# Edits to a nanobody directed at a Streptomyces NIPSNAP family protein

The target was a NIPSNAP family containing protein from Streptomyces, possibly a single domain of it.

Target sequence: MITCVVEYTIDAAKIDAFERFAERWMTLVEEHGGTHHGYFLPAEGASDKALALFSFPSLAAYERYRELFGRHPDFVAADRIRDDSGCVLRYERTFMRPLLPRRD

Starting nanobody, numbered sequentially along the chain: QVQLVESGGGLVQAGGSLRLSCAASGYLSDLERVGWYRQAPGKERELVAGIYTGSGITYYADSVKGRFTISRDNAKNTVYLQMNSLKPEDTAVYYCAAQGLGRISVLYWGQGTQVTVSS

The two are predicted to dock like this:
């Protein structure tokens, strides 16, 4: 299992649009073979940083998921939230091996 | 890294046309999508048009639908914005922006080109 960590720099004045963007993408990941661990929004400290974590069984599974980008209508609609609002200024993706607490 | 250079801006009378170009320093195939944005003085930057470089799917702001056309030329690594039936409210600085396909992606912005539409 591999976890994608996305570090966002956002326009803090557009946090409501970023939340709509995040809600849509959490759904898309879950619907298309991934597990989303959530978005983490500014609370204290930097007002323009956010984080998202989601996992796929492998990088190959993630690459197959990426084939939907710019093709599937729901993915295009999610991209429009970002593009229309300008809520995301930049982002960086890093793939990491998860080490998660045990849950019964 | 991708560098983006806009050109084709200028002064035009209302009803006229301009074609903006966005030349990329890398291959368009290394990008997921390219968009045109504009910012008028005292206003927020807004989306004008976008294109997915793989699928070729395009999308437009409601204010420009039917007047503006986004296109690409992969051989020249260039994205174009054809602007027809220009109006004074189209006056703005126009920016090209691109999103890369890599695992580490950043949104790259051009420097902008001024479009002024006189009445």
């Amino acid at each position: 299992m591999i976890t994608c960590v996305v570090e966002y720099t956002i326009d803090a004045a557009k946090i409501d649009a970023f939340e709509r963007f995040a809600e849509r993408w959490m759904t898309l990941v879950e619907e298309h073979g991934g597990t989303h661990h959530g978005y983490f929004l500014p609370a204290e400290g930097a007002s323009d940083k956010a984080l998202a974590l989601f996992s796929f069984p492998s990088l190959a599974a993630y690459e197959r998921y990426r084939e939907l980008f710019g093709r599937h209508p729901d993915f295009v609609a999610a991209d429009r939230i970002r593009d229309d609002s300008g809520c995301v200024l930049r982002y960086e993706r890093t793939f990491m091996r998860p080490l998660l607490p045990r849950r019964d | 890294q991708v560098q983006l250079v806009e050109s084709g801006g200028g002064l035009v009378q209302a009803g006229g046309s301009l074609r903006l170009s966005c030349a990329a320093s890398g291959y368009l195939s290394d990008l997921e999508r390219v968009g045109w944005y504009r910012q008028a003085p005292g206003k927020e930057r807004e989306l004008v048009a976008g294109i997915y470089t793989g699928s070729g799917i395009t999308y437009y702001a409601d204010s420009v639908k039917g007047r503006f056309t986004i296109s690409r030329d992969n051989a020249k690594n260039t994205v174009y914005l054809q602007m027809n039936s220009l109006k004074p409210e189209d006056t703005a600085v126009y920016y090209c922006a691109a999103q890369g396909l890599g695992r580490i992606s950043v949104l790259y912005w051009g420097q902008g080109t001024q479009v002024t539409v006189s009445s």

All structures and binding effects described here were computed rather than measured, and may be mistaken.

## Y59Q+L107Y

Carrying Y59Q+L107Y, the modelled complex appeared less stable than that of the parent sequence, here the starting nanobody. The edits removed an aromatic ring from CDR2 and added one to CDR3. Neither sequence could be placed reliably on the target, so no contact explained the decline.

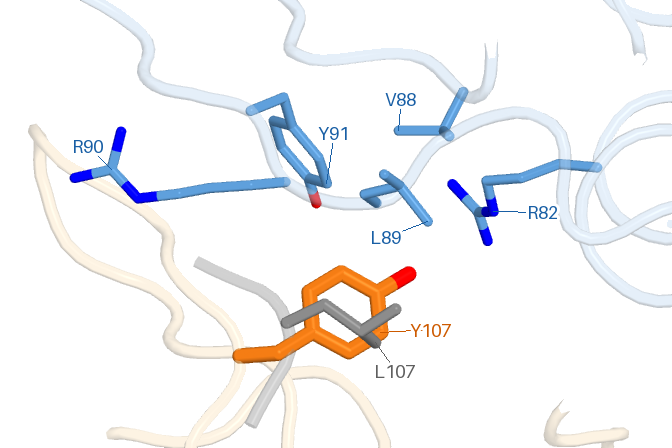
L107Y near target Arg82 and Val88 to Tyr91, with the old side chain in gray, the new one in orange and target residues in blue. In every panel, a dashed line is a polar contact in that particular model; the discussion ignores those that don't recur across predictions.

## Y59H+S105E

The complex formed with Y59H+S105E was predicted to be looser than with the parent sequence. This candidate had a smaller, more polar ring in CDR2 and a negative charge in CDR3. Its position remained uncertain, leaving the result unexplained.

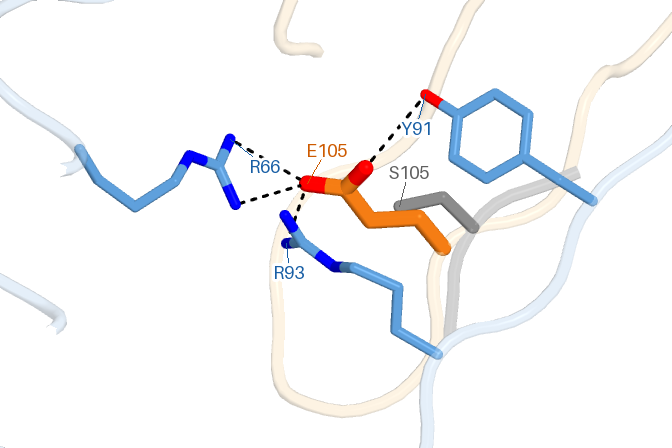
S105E with target Arg66, Tyr91 and Arg93.

## S105R

The predicted effect of S105R alone was weaker binding. A long, positively charged side chain at this CDR3 position also failed to yield a defined binding mode, and the starting sequence remained the parent.

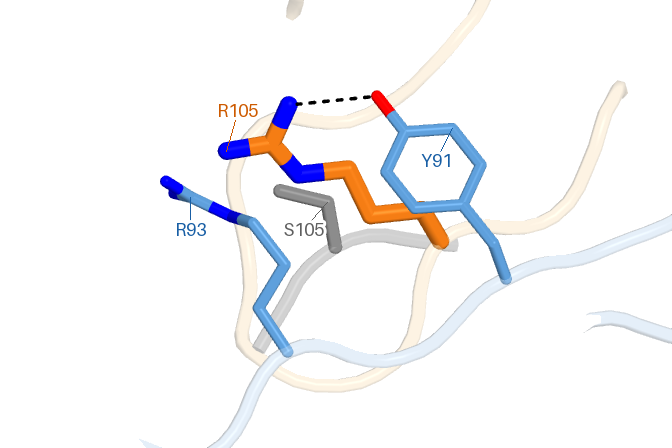
S105R with target Tyr91 and Arg93.

## I57T+V106T

With I57T+V106T, predicted binding improved, and the nanobody now adopted a defined position. In CDR2, Thr57 hydrogen-bonded to the backbone of target Gly70, while Thr106 in CDR3 only grazed target Leu89 and Arg90.

Threonine retains the branching of isoleucine and valine but adds a hydroxyl, which suits an exposed loop backbone. Thr57 was thus the more plausible contributor, although the edits were not separated. Both were carried forward as the new parent sequence.

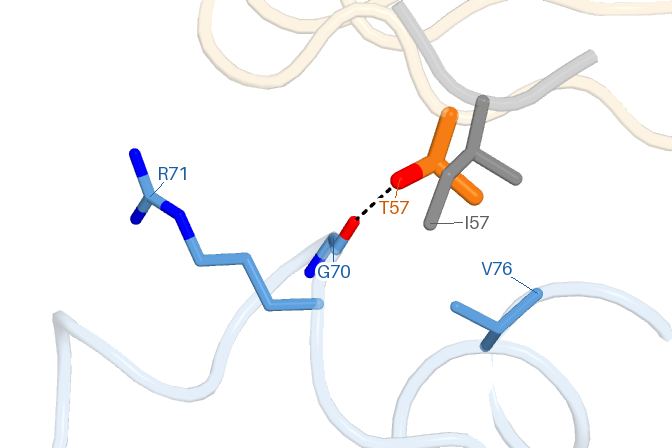
I57T with target Gly70, Arg71 and Val76.

## R33D+Y52Q

The binder next received R33D+Y52Q, and the computed outcome was a steep decline. In the parent, Arg33 of CDR1 had formed salt bridges with target Asp79 and Asp83, despite lying near the like-charged Arg82. Tyr52 of CDR2 had rested against target Gly70, Val76 and Asp79 and hydrogen-bonded to the last.

The candidate could no longer be placed reliably. Either an aspartate facing two target carboxylates or the loss of the tyrosine ring could have been responsible.

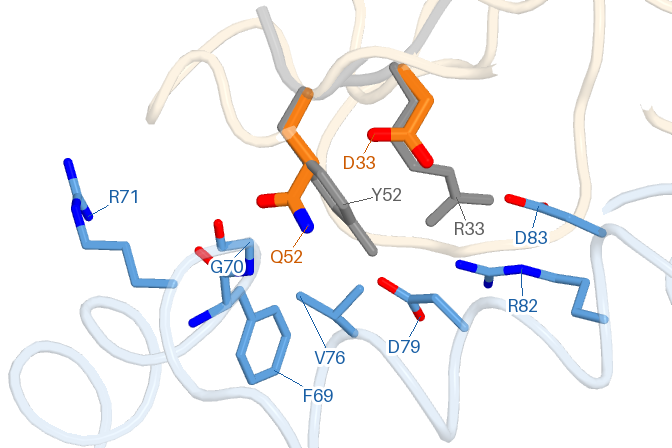
R33D+Y52Q laid onto the parent's pose, with target residues including Gly70, Val76, Asp79, Arg82 and Asp83.

## S55G

Carrying S55G, the modelled complex appeared far less stable than the parent's. Ser55 in CDR2 had hydrogen-bonded to the backbone of target Gly70 and lain against Arg71. Glycine has no side chain to do this and makes a loop more flexible, which may be why the defined binding mode disappeared.

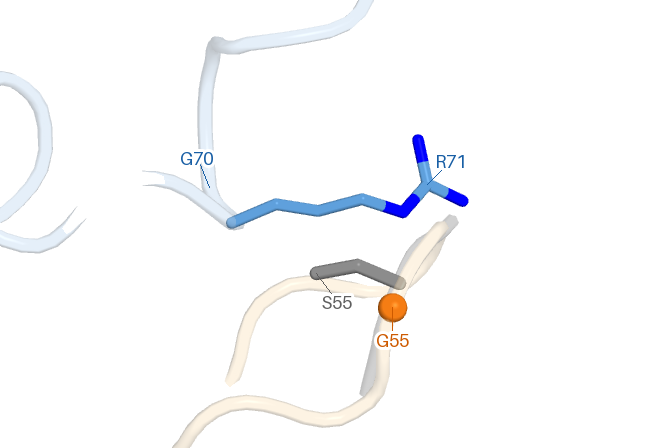
S55G with target Gly70 and Arg71.

## G102Q+T106Y

The complex formed with G102Q+T106Y, both in CDR3, was predicted to be looser than with the parent sequence. Gly102 had made a backbone hydrogen bond to target Arg93, whereas glutamine merely brushed that residue. Tyr106 engaged target Arg90 more fully than threonine had, through packing and a hydrogen bond. Binder Glu32 also gained a salt bridge with target Arg66, and binder Gln99 met target Tyr91.

These gains did not suffice, perhaps because the backbone bond relied on the conformational freedom of glycine.

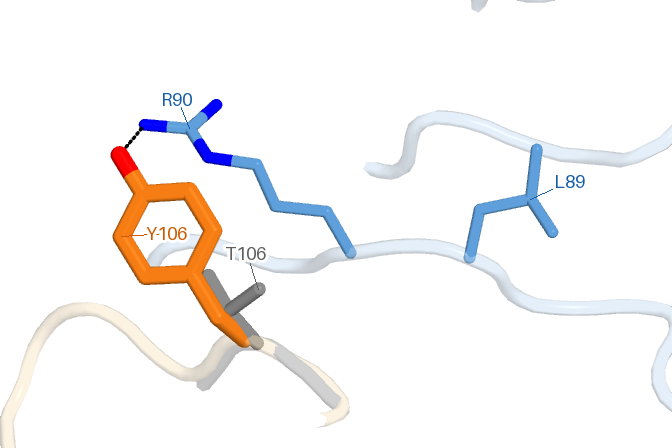
T106Y with target Leu89 and Arg90.

## S105W

The predicted effect of S105W was stronger binding. Ser105 had touched only target Tyr91, with which it shared a backbone-to-backbone hydrogen bond. Tryptophan kept that bond and spread across target Arg82, Val88, Leu89, Arg90 and Tyr91. Its broad indole ring probably buried nonpolar surface that serine left uncovered, including the aliphatic stems of the arginines.

Elsewhere, binder Glu32 formed a salt bridge with target Arg66. Binder Arg33 lost its contacts with target Asp79, and binder Tyr52 kept only its hydrogen bond to that residue. S105W joined the parent sequence.

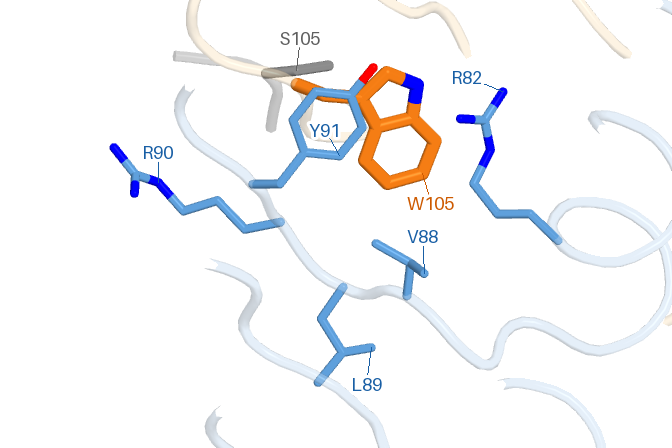
S105W with target Arg82 and Val88 to Tyr91.

## Q99R

With Q99R, predicted binding weakened sharply. Gln99 in CDR3 had made only slight contact with target Arg82. Arginine formed a salt bridge with target Asp83, and binder Arg33 regained its bridge to Asp79, but the new charge sat close to target Arg82. Repulsion and crowding among the three arginines may have outweighed both ion pairs.

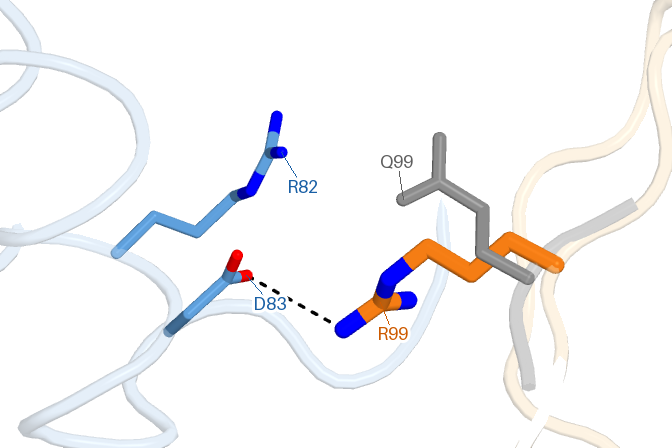
Q99R with target Arg82 and Asp83.

## W105I

The edit W105I was then made, and computed binding declined. Isoleucine preserved the backbone bond and packing with target Tyr91 but no longer reached Arg82, Val88, Leu89 or Arg90. New contacts from binder Arg33, Gln99 and Arg103 to target Asp79, Tyr91 and Glu92, respectively, did not compensate. The site seemed to reward the breadth of the ring beyond hydrophobicity alone.

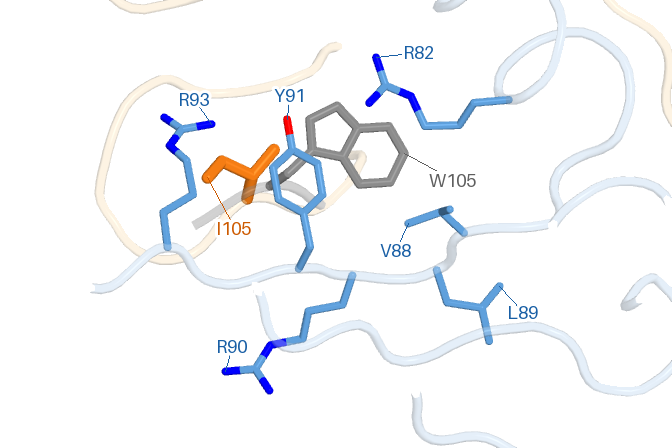
W105I with target Arg82, Val88 to Tyr91, and Arg93.

## R33N

Carrying R33N, the modelled complex appeared much less stable than the parent's and had no dependable geometry. Asparagine removed the like-charge approach to target Arg82, but also the salt bridge with Asp83. A short polar amide apparently offered nothing adequate in exchange.

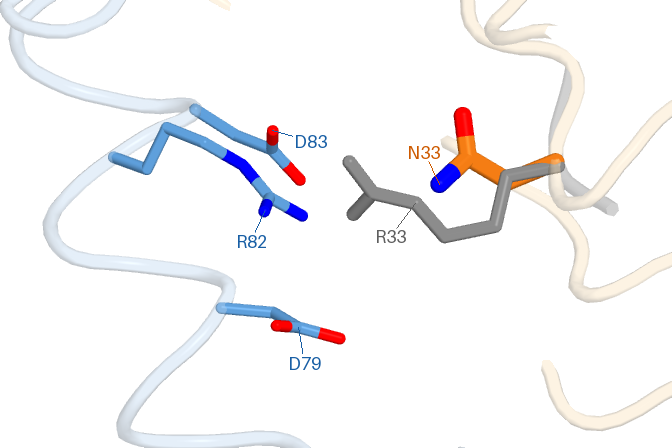
R33N laid onto the parent's pose, with target Asp79, Arg82 and Asp83.

## Y52F+T57I

The complex formed with Y52F+T57I was predicted to be far looser than with the parent sequence, and its arrangement became uncertain. Each edit removed a CDR2 hydroxyl: Tyr52 had hydrogen-bonded to target Asp79, and Thr57 to the Gly70 backbone. Since the ring at 52 remained, the result suggested that at least one of these bonds mattered.

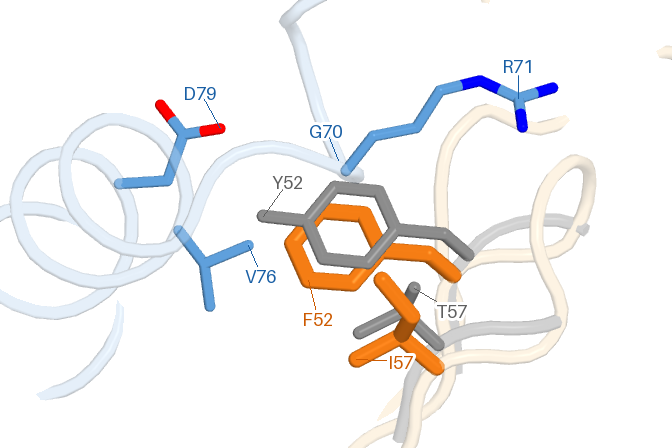
Y52F+T57I with target Gly70, Arg71, Val76 and Asp79.

## S55D+T57S

The predicted effect of S55D+T57S was much weaker binding, without a settled position on the target. Both original residues had hydrogen-bonded to the backbone of target Gly70. Aspartate cannot normally donate to a backbone carbonyl, while serine keeps the hydroxyl of threonine but lacks its orienting methyl group. Either could have disturbed this contact, and the nearby target Arg71 did not rescue the acidic variant.

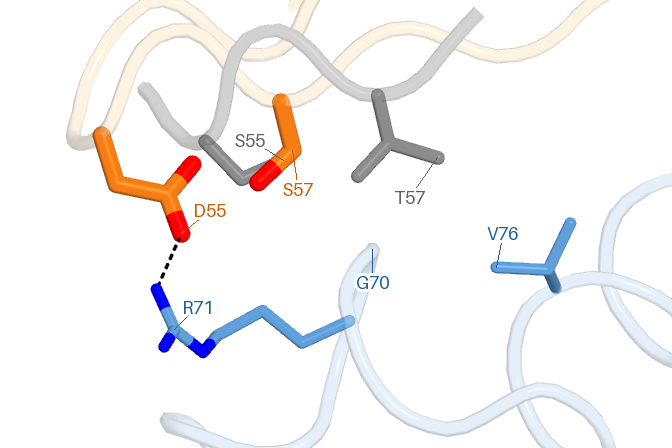
S55D+T57S with target Gly70, Arg71 and Val76.

## R33E+Y52W

With R33E+Y52W, predicted binding fell steeply and no reliable placement emerged. Glutamate put a negative charge where Arg33 had paired with target Asp83. Tryptophan was bulkier than Tyr52, which had fitted against target Gly70 and Val76, and lacked its hydroxyl for Asp79. The separate costs could not be resolved.

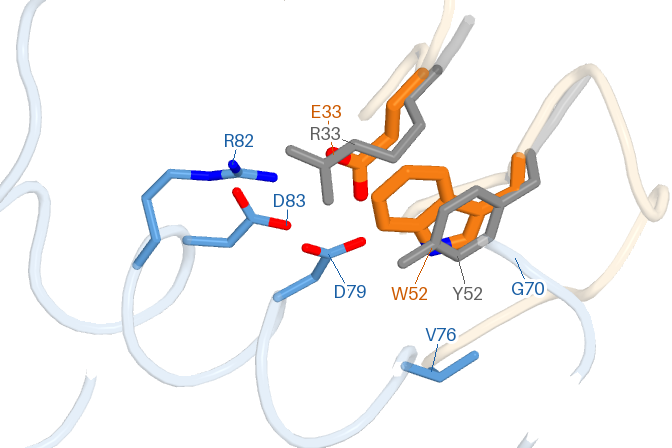
R33E+Y52W laid onto the parent's pose, with target Gly70, Val76, Asp79, Arg82 and Asp83.

## R33I+Y59T

The binder then received R33I+Y59T, and the computed outcome was an improvement. Ile33 only skimmed target Asp79, Arg82 and Asp83, giving up both the salt bridge and the like-charge approach. Thr59 still lay against target Arg80 but lacked the hydrogen bond that Tyr59 had made to Asp83. Other binder residues took over: framework Tyr37 hydrogen-bonded to the target Asp83 backbone, and Gln99 to both Arg82 and Asp83.

Shortening two side chains may have let this helix settle closer. Given the result with asparagine, the nonpolar, branched shape of isoleucine may also have mattered, though neither edit was tested alone. Both entered the parent sequence.

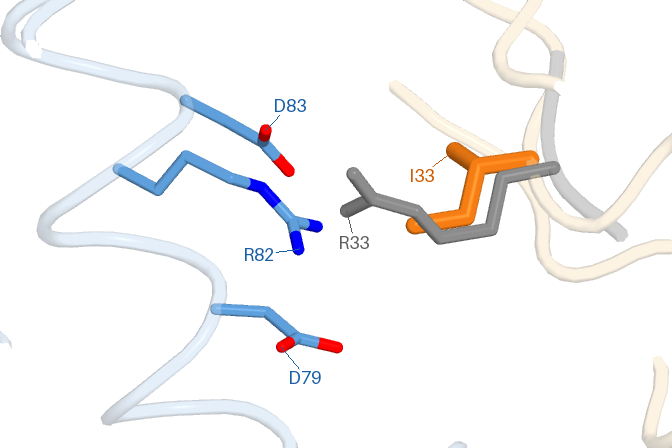
R33I with target Asp79, Arg82 and Asp83.

## W105I+L107V

Carrying W105I+L107V, the modelled complex appeared far less stable than the parent's, and its geometry was no longer defined. Trp105 had covered target Arg82 and Val88 to Tyr91, whereas Leu107 had only grazed Leu89. Loss of the indole probably contributed, as it had been costly before. The larger penalty here could have reflected Val107 or the changed parent.

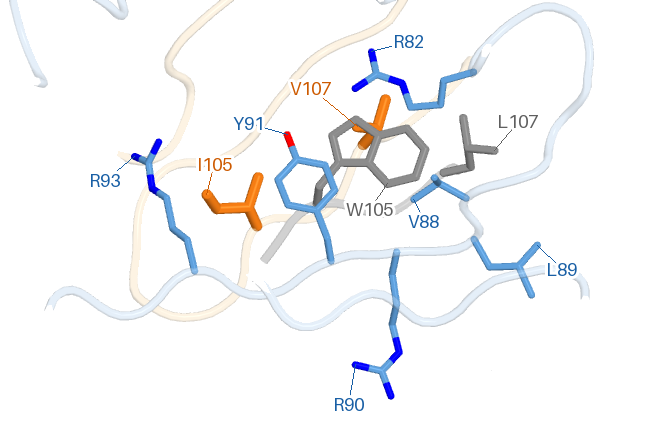
W105I+L107V with target Arg82, Val88 to Tyr91, and Arg93.

## S55G+I104V

The complex formed with S55G+I104V was predicted to be looser than with the parent sequence. Gly55 made no lasting target contact, forfeiting those of serine with Gly70 and Arg71. Val104 in CDR3 kept the contact of isoleucine with target Glu92 and added Arg90.

The interface also shifted. Binder Tyr52 switched its hydrogen bond from target Asp79 to Asp83, and binder Gln99 lost both of its own. Binder Thr57 met target Val76, and binder Thr106 bonded to the target Leu89 backbone. The earlier single edit made S55G the likelier cause of the decline.

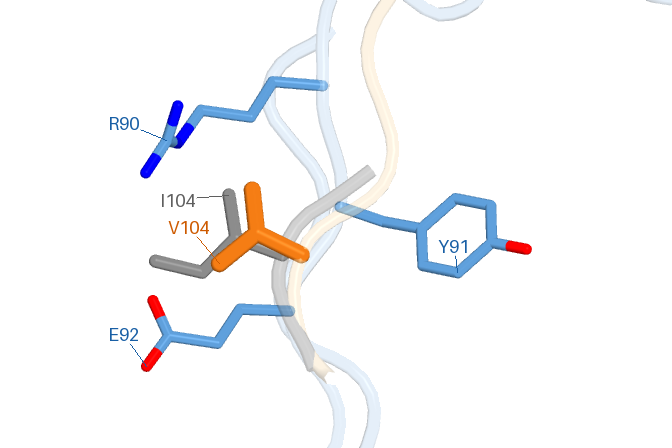
I104V with target Arg90, Tyr91 and Glu92.

## Y52D

The predicted effect of Y52D was far weaker binding, with no trustworthy placement. Aspartate removed the ring that had rested on target Gly70 and Val76, and replaced a hydrogen-bond donor to Asp79 with a like charge. Both changes probably contributed.

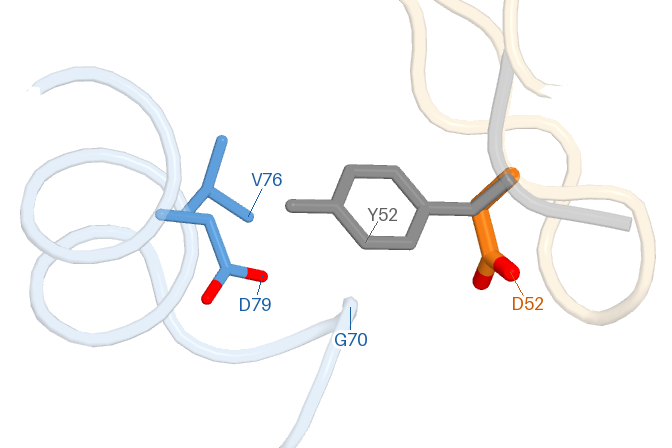
Y52D laid onto the parent's pose, with target Gly70, Val76 and Asp79.

## The final design and the preferences of the target

The best design combined R33I+I57T+Y59T+S105W+V106T. It was predicted to bind far better than the starting nanobody, through a confidently modelled interface.

Final sequence: QVQLVESGGGLVQAGGSLRLSCAASGYLSDLEIVGWYRQAPGKERELVAGIYTGSGTTTYADSVKGRFTISRDNAKNTVYLQMNSLKPEDTAVYYCAAQGLGRIWTLYWGQGTQVTVSS

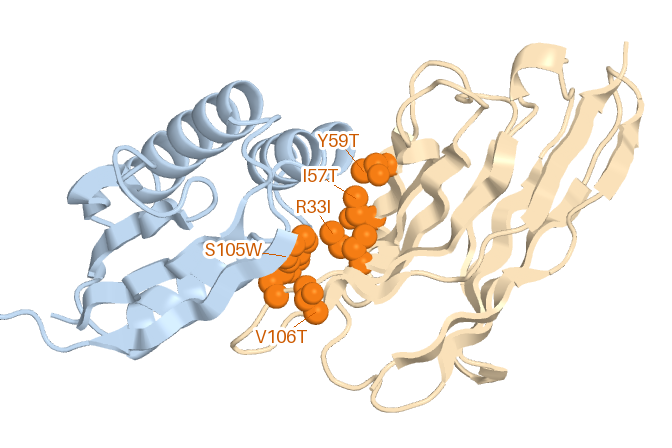
The whole final complex, with the target in pale blue, the binder in pale orange and side chains that differ from the start as orange spheres.

At the target's Gly70 loop, the predictions favored small hydroxyl-bearing residues, Ser55 and Thr57, bonded to the backbone. Beside them, binder Tyr52 supplied a ring for target Gly70 and Val76 and a hydroxyl for Asp79. Every candidate that replaced Tyr52, Ser55 or Thr57 fared worse, although many carried a second edit.

Along the target helix bearing Arg80, Arg82 and Asp83, the predictions favored neutral partners. Binder Gln99 hydrogen-bonded to Arg82 and Asp83, and the compact Ile33 and Thr59 were preferred as a pair. The framework also took part, with Tyr37 bonded to the Asp83 backbone, Leu47 against Arg80 and Asp83, and the Tyr60 backbone bonded to Arg80.

At the target strand, the predictions favored backbone hydrogen bonds from CDR3, with Gly102 and Arg103 meeting Arg93 and Trp105 meeting Tyr91. Binder Ile104 lay against target Glu92, and the large aromatic ring at 105 covered target Arg82 and Val88 to Tyr91.

They argued against arginine at binder position 99, asparagine at 33, aspartate at 52, glycine at 55 and isoleucine in place of Trp105. Acidic residues at 33 and glutamine at 102 were also disfavored, though only in paired edits.